# Designing a minibinder for a cupin domain-containing protein

The target is a cupin domain-containing protein from Actinomycetota.

Target sequence, which may be a single domain: MSDDNIWTDEWDEGEDWSGGGGNAKRLPYAERLGATVYELGPGNFVPYHFHHASEEMLVVLDGEMTMKTEDGERHVRHGEVVIFPVGPVGAHGFRIEGDGRCRYLMASSWQTPEVAEYPELGQITAQAPTGSQTGDRLWLIYDVPKQDDG

Starting minibinder sequence: MLIAVAEVGNVRIEVYKEPNSLGFRFKISPDADKDDIIEALLEVLDALENGKSPKIYILGPDGKPREPTPEEEERFKRILRRR

Modelled complex:
Amino acid sequence: MSDDNIWTDEWDEGEDWSGGGGNAKRLPYAERLGATVYELGPGNFVPYHFHHASEEMLVVLDGEMTMKTEDGERHVRHGEVVIFPVGPVGAHGFRIEGDGRCRYLMASSWQTPEVAEYPELGQITAQAPTGSQTGDRLWLIYDVPKQDDG
Amino acid sequence: MLIAVAEVGNVRIEVYKEPNSLGFRFKISPDADKDDIIEALLEVLDALENGKSPKIYILGPDGKPREPTPEEEERFKRILRRR
């Protein structure tokens, strides 16, 4: 069972669609603000992507990882904060080097509908509200041709 | 450069060709009909792929995907076929 605590090891069950692995704990999301705690360990990664609607803020809580952005790759370590604007300027991906580990919070301005692009996968994902009583969302995964260099 | 646009009710979605992205912009009033949001989104995506369809799932509030029910699937397929 997960809890609303950034330091405990109570993670949500289940798998993510990306296959990057690691642990996640979704904190209670409000209408326009939400946050998830993540922990990545050896072999785990987050694919390089960016959002068209939601802004995100990374806060590294413990450890370190390699972050990829438009500027290339660099290490981020506990205490660092990074803002990811919408669009390609906010693109990011993460990976763990060797036997490392990183725990971080990702806060989001949380918007629907939302579209994310995964340039290295050649995919777009999209979400829309369905109007159901349970708050279900439409989730789309869409393959696109890779973009030409500009 | 604007390459696709959908306007459905109080929903406008624009897609731009950018050097390294597709550039989505959303102009949606707070009282927009959810079906119009879905229709507009599906219309612009369909315009990008010329005959391909997205993989369609439903996400619950817990973020876990499931297959659409037959009723949901028919609703979304009708929207996809409107073009």
């Amino acid at each position: 069972m997960s809890d609303d605590n950034i330091w405990t090891d109570e993670w949500d069950e289940g798998e993510d669609w990306s296959g990057g692995g690691g642990n996640a704990k979704r904190l209670p999301y409000a209408e326009r603000l939400g946050a998830t705690v993540y922990e990545l360990g050896p072999g785990n990664f987050v694919p390089y992507h960016f959002h068209h609607a939601s802004e995100e803020m990374l806060v590294v809580l413990d450890g370190e990882m390699t972050m990829k952005t438009e500027d290339g790759e660099r290490h981020v370590r506990h205490g660092e904060v990074v803002i990811f604007p919408v669009g390609p300027v906010g693109a990011h991906g993460f990976r763990i080097e060797g036997d490392g580990r990183c725990r971080y919070l990702m806060a989001s301005s949380w918007q629907t509908p939302e579209v994310a692009e995964y340039p290295e996968l050649g995919q777009i994902t999209a979400q829309a509200p369905t109007g159901s009583q349970t708050g279900d969302r439409l989730w789309l995964i869409y393959d696109v041709p890779k973009q030409d260099d500009g | 450069m604007l390459i696709a646009v959908a306007e459905v009710g109080n929903v406008r979605i624009e897609v731009y060709k950018e050097p390294n992205s597709l550039g989505f912009r959303f102009k949606i009033s707070p009282d927009a009909d959810k079906d119009d949001i879905i229709e507009a989104l599906l219309e612009v995506l369909d315009a990008l792929e010329n005959g391909k369809s997205p993989k369609i799932y439903i996400l619950g509030p817990d973020g876990k995907p499931r297959e659409p029910t037959p009723e949901e699937e028919e609703r979304f397929k009708r929207i996809l076929r409107r073009r």

Every structure and every effect on binding described here is a computed prediction, not a measurement.

1. Is changing the binder's Ser21 to His, Phe26 to Val and Ile28 to Trp beneficial, detrimental or neutral? Detrimental, the prediction says, so the starting design remains the baseline, the best design so far and the one each mutant is built on. His21 still rests against target Phe50 and Pro88, and Trp28 against target Pro113. But where Phe26 covers target His52, Pro113 and Val115, the smaller valine only grazes Pro113. Losing that ring is a plausible cause, though this mutant cannot separate the three replacements.

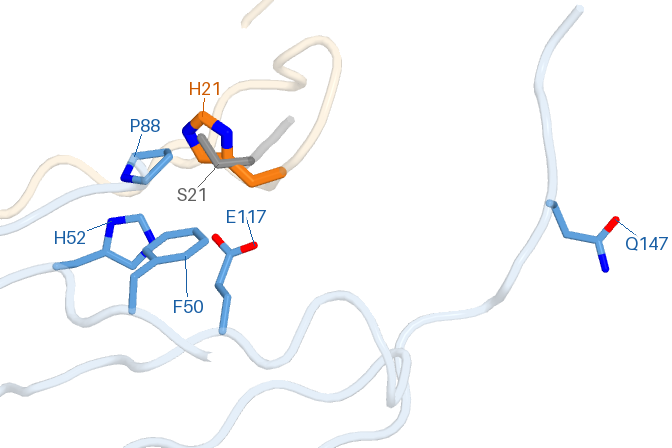
Ser21 to His, with the old side chain in gray, the new one in orange, and target Phe50, His52, Pro88, Glu117 and Gln147 in blue. In every panel, a dashed line is a polar contact in that particular model; the discussion ignores those that don't recur across predictions.

2. Gain, loss or no change from Lys17 to Leu? A predicted loss, so lysine stays. From the binder's second strand, Lys17 forms a hydrogen bond with target Gln147. Leucine's hydrocarbon side chain cannot do that, which may explain the result, although Leu17 is not placed reliably enough to say what it touches instead.

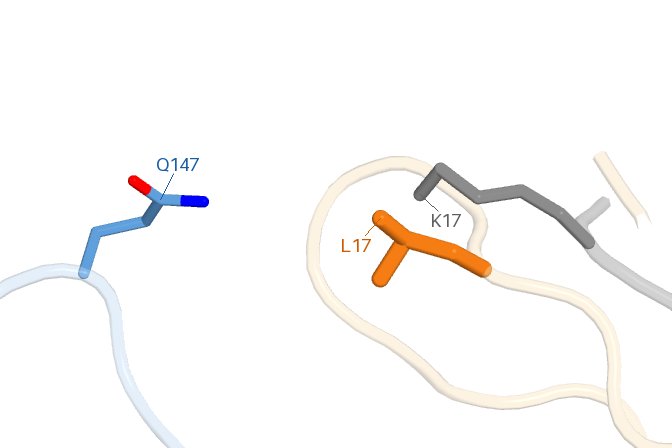
Lys17 to Leu, shown with target Gln147.

3. Could you say whether Leu59 to Pro is a favourable change? No, it is predicted to be strongly unfavourable, and the baseline stands. Leu59 sits in the binder's fourth strand, which pairs with a target strand. Its backbone hydrogen-bonds to that of target Arg137, while its side chain lies against Arg137 and Trp139. Proline lacks a backbone NH and restricts the chain's shape, so it probably disrupts this pairing, but the mutant has no dependable modelled arrangement to inspect.

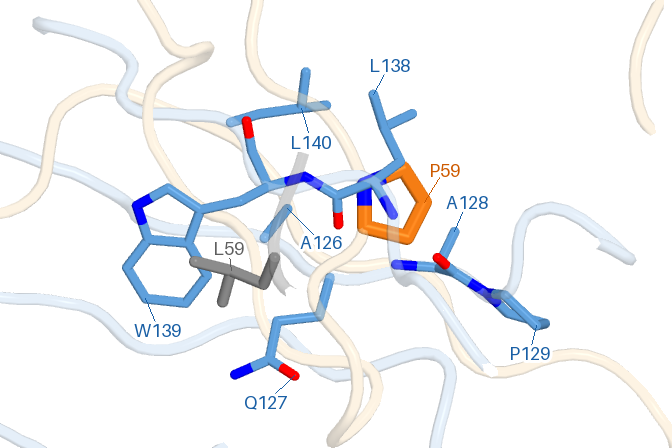
Leu59 to Pro, overlaid on the baseline's pose, with target Ala126 through Pro129 and Leu138 through Leu140.

4. What is the call on Lys17 to Glu, Leu59 to Pro and Lys64 to Arg together: keep, cut or indifferent? Cut; predicted binding worsens sharply. In the baseline, Lys17 bonds to target Gln147, Leu59 pairs with target Arg137, and Lys64, in the fifth strand, just brushes target Glu13 and Gly14. None of the new residues can be positioned with confidence. The proline is very damaging alone and could account for the loss, leaving the other replacements' effects unknown.

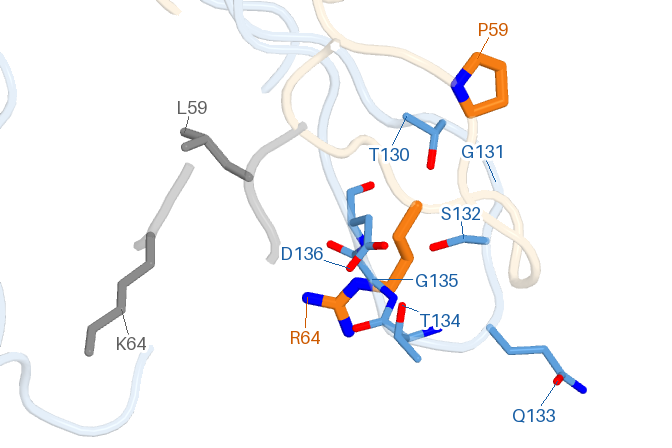
Leu59 to Pro and Lys64 to Arg, overlaid on the baseline's pose, with target Thr130 through Asp136.

5. With Lys34 to Tyr, does binding to the target drop? No, predicted binding climbs, and this mutant becomes the baseline. Lys34, in the binder's first helix, lies against Pro129 and Gly131 of a target loop. Tyrosine keeps those contacts and adds Thr130, suggesting that a flat ring covers this loop better than a flexible, charged chain. The gain comes despite the loss of backbone hydrogen bonds from binder Phe24 to target His52 and from binder Leu45 to target Tyr142.

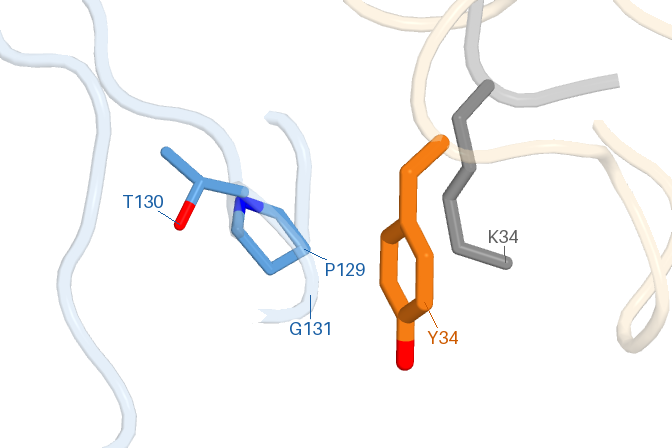
Lys34 to Tyr, shown with target Pro129, Thr130 and Gly131.

6. Which word fits Asn50 to Leu: beneficial, detrimental or neutral? Beneficial in the prediction, so Leu50 joins Tyr34 in the baseline. The polar asparagine, in a binder loop, has no lasting contact with the target. Leucine reaches target Ile124 and Tyr142, and covering those largely nonpolar side chains is a likely source of the gain. Elsewhere, binder Ile37 picks up target Pro129, while binder Ser21 leaves target Phe50, binder Leu41 leaves target Ala126, and binder Leu22 loses its backbone hydrogen bond to target Glu117.

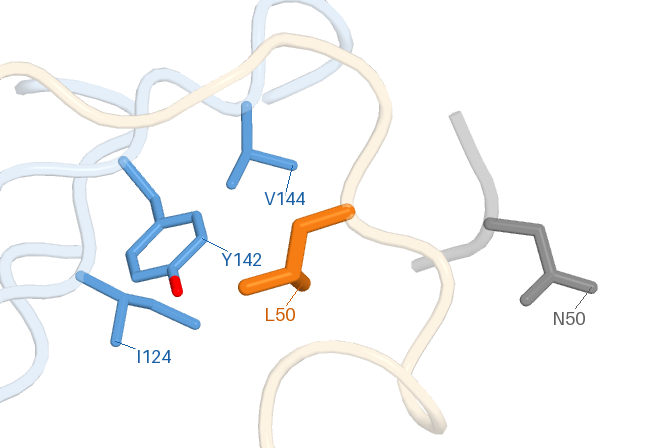
Asn50 to Leu, with the earlier binder overlaid on the new pose, beside target Ile124, Tyr142 and Val144.

7. Does Ile28 to Val bring a gain, a loss or no change? Essentially no change in predicted binding, so the baseline keeps isoleucine. Both side chains meet target Pro113 from the third strand, and the extra carbon seems dispensable. Binder Leu22 gains backbone hydrogen bonds to target His52 and Glu117, and binder Phe26 gains contact with target Val115, while binder Leu50 slips off target Ile124. These shifts bring no clear net benefit.

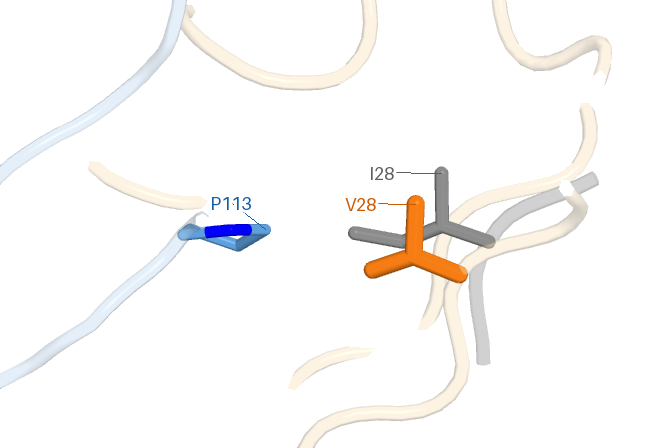
Ile28 to Val, shown with target Pro113.

8. Would you say that combining Ser21 to Gly, Ile28 to Val and Glu73 to Lys is favourable? Yes, it is predicted to be, and all three enter the baseline. Glycine gives up Ser21's contact with target Pro88, which binder Asn20 now takes over. Val28 stays on target Pro113, and position 73, in the second helix, has no steady partner on the target before or after. Binder Phe26 also gains target Val115, and binder Leu41 regains target Ala126. Valine alone makes little difference, so the benefit presumably involves one or both of the other replacements, perhaps through a subtle reseating of the binder.

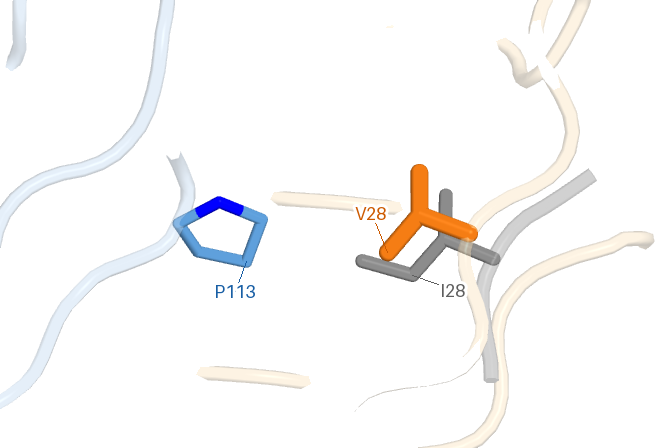
Ile28 to Val within the triple mutant, shown with target Pro113.

9. Keep, cut or indifferent for Phe76 to Pro? Indifferent; modelled binding is about flat, and Phe76 stays. Its ring extends from the second helix to target Leu138, a contact that proline does not maintain. Proline also tends to disturb helices, so the tolerance suggests that this spot contributes little to the predicted interface.

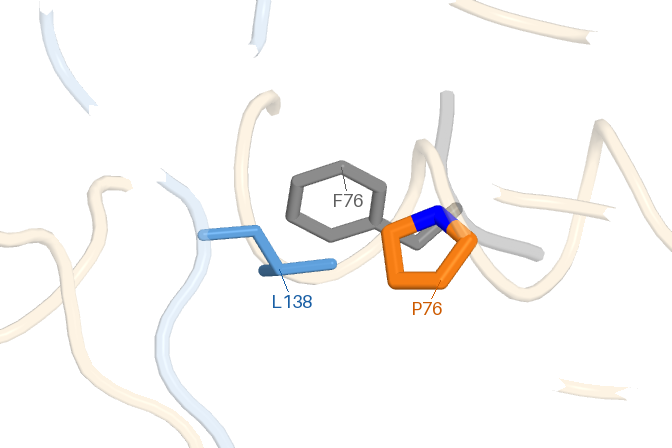
Phe76 to Pro, shown with target Leu138.

10. Does binding drop in the mutant carrying Leu50 to Lys, Leu59 to Pro and Arg75 to Ala? Yes, predicted binding drops steeply, and the baseline is unchanged. The replacements put a charge where Leu50 meets target Ile124 and Tyr142, place proline where Leu59 pairs with target Arg137, and remove the Arg75 side chain that bonds to the backbone of target Thr130. The new contacts are too uncertain to describe. Pro59 is again the leading suspect, so the result says little about the lysine or alanine.

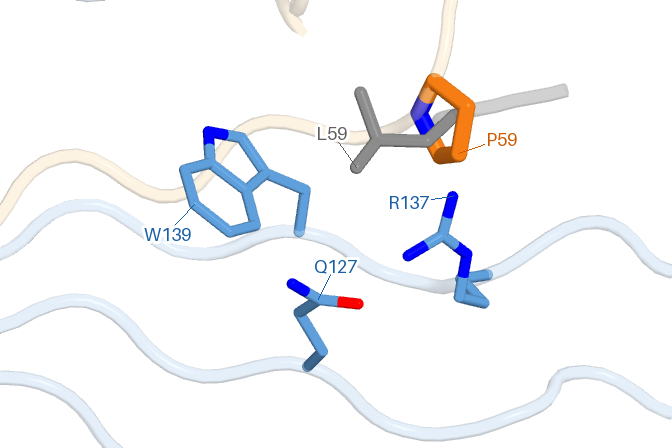
Leu59 to Pro, overlaid on the baseline's pose, with target Gln127, Arg137 and Trp139.

11. Is Gly23 to Arg beneficial, detrimental or neutral? Neutral by computation, so glycine remains. This third-strand position only skims target His52, and the much longer arginine does no more. Binder Asn20 loses its contact with target Pro88 at no evident cost. There appears to be room for arginine here, but no useful partner for it.

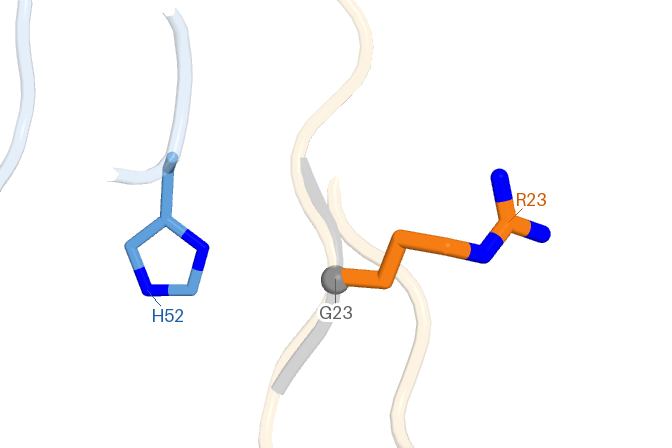
Gly23 to Arg, shown with target His52.

12. Gain, loss or no change from Tyr57 to Glu? No appreciable change is predicted, and tyrosine stays. In the fourth strand, Tyr57 shares a backbone hydrogen bond with target Trp139 and leans on Trp139 and Ile141. Glutamate preserves the bond and the Trp139 contact, while binder Lys55 takes up the packing against Ile141. Backbone pairing may therefore matter more here than the aromatic ring.

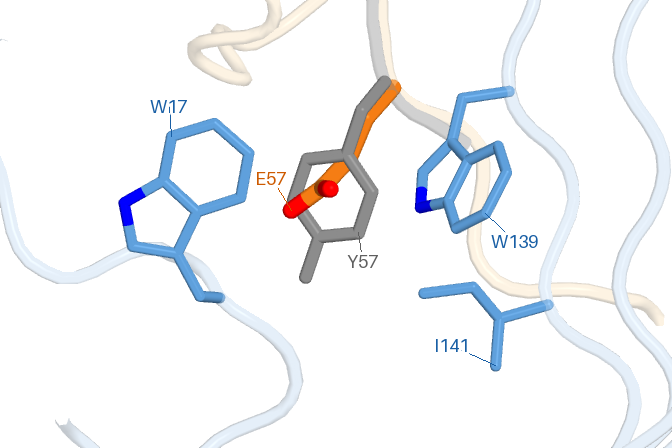
Tyr57 to Glu, shown with target Trp17, Trp139 and Ile141.

13. May I ask whether Tyr34 to Trp, Leu42 to Phe and Pro54 to Met make a favourable set? No, the prediction is unfavourable, and none is carried forward. Trp34 covers the same target Pro129, Thr130 and Gly131 as tyrosine. In the first helix, Phe42 settles against target Leu138 and Leu140, where leucine only brushes Leu140 and Tyr142. In a binder loop, Met54 keeps proline's contact with target Tyr142 but loses Leu140. Binder Leu41 and Ser53 gain target Pro113 and Asp143, respectively, while binder Val28 and Ile37 lose target Pro113 and Pro129. The added bulk may unsettle the fit, but no single replacement can be blamed.

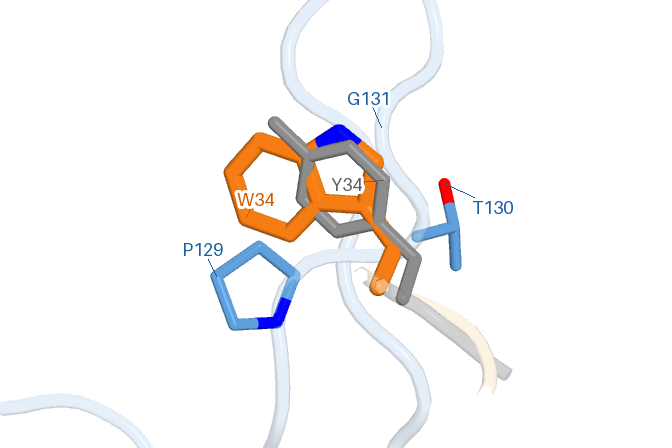
Tyr34 to Trp, shown with target Pro129, Thr130 and Gly131.

14. What is the call on Ile56 to Pro: keep, cut or indifferent? Indifferent; expected binding is roughly level, so isoleucine remains. Ile56 rests on target Leu140, whereas proline makes only glancing contact with Leu138, Trp139 and Leu140. The contrast with position 59 in the same strand is instructive. The backbone bonds to the target come from binder residues 55, 57 and 59, so a proline at 56 probably spares the pairing.

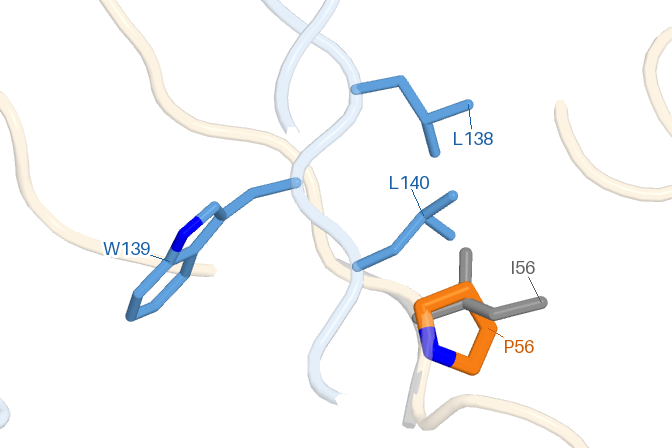
Ile56 to Pro, shown with target Leu138, Trp139 and Leu140.

15. With Arg75 to His, does binding drop? No, it holds about steady in the prediction, and arginine stays. Arg75 reaches from the second helix to hydrogen-bond with the backbone of target Thr130. The shorter histidine makes no consistent contact, and binder Ile37 also loses target Pro129. Neither interaction appears essential in this setting.

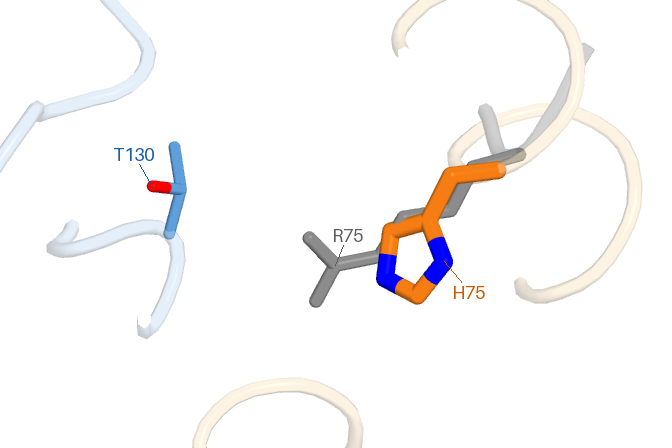
Arg75 to His, shown with target Thr130.

16. Beneficial, detrimental or neutral for Tyr34 to His? Neutral for predicted binding, so the baseline keeps tyrosine. Histidine lies against the same target Pro129, Thr130 and Gly131. This fits the idea that the loop suits a flat ring, with no particular need for tyrosine's hydroxyl group.

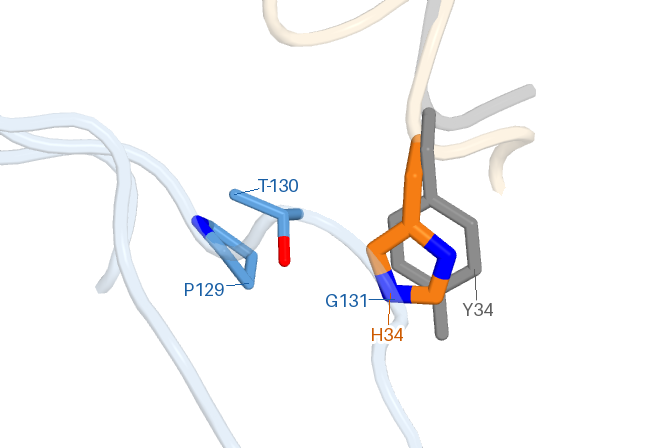
Tyr34 to His, shown with target Pro129, Thr130 and Gly131.

The best design overall is mutant 8, which carries Ser21 to Gly, Ile28 to Val, Lys34 to Tyr, Asn50 to Leu and Glu73 to Lys. Its interface is confidently modelled, and its predicted binding is far better than that of the starting design.

Final minibinder sequence: MLIAVAEVGNVRIEVYKEPNGLGFRFKVSPDADYDDIIEALLEVLDALELGKSPKIYILGPDGKPREPTPEEKERFKRILRRR

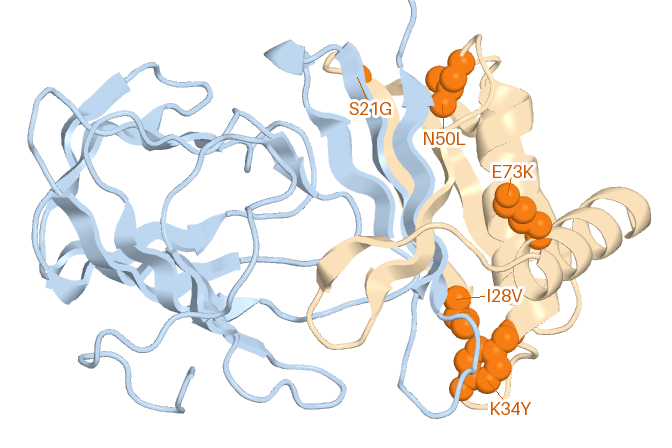
The final complex, with the target in pale blue, the binder in pale orange, and side chains that differ from the start as orange spheres.

What does this target want from a binder? The predictions favour a strand that pairs through binder positions 55, 57 and 59 with the backbone of target Ile141, Trp139 and Arg137. They also favour a ring at binder position 34, tyrosine or histidine, against the target loop from Pro129 to Gly131, and a nonpolar side chain such as leucine at position 50 against target Ile124 and Tyr142. Tyr34 and Leu50 are the replacements that improve predicted binding on their own.

The favoured design surrounds these with more nonpolar packing: binder Phe24 and Phe26 on target His52 and Val115, valine or isoleucine at position 28 on target Pro113, and binder Ile38, Leu41 and Leu45 on target Leu138, Ala126 and Tyr142. Binder Gly21 and Lys73 are supported only as part of a combination, while positions 23, 56, 57, 75 and 76 each tolerate the single replacement tried there.

Above all, the predictions argue against proline at binder position 59. They also disfavour leucine at 17, and they suggest caution about shrinking Phe26 or enlarging positions 34, 42 and 54 together, although those last warnings rest on combined mutants.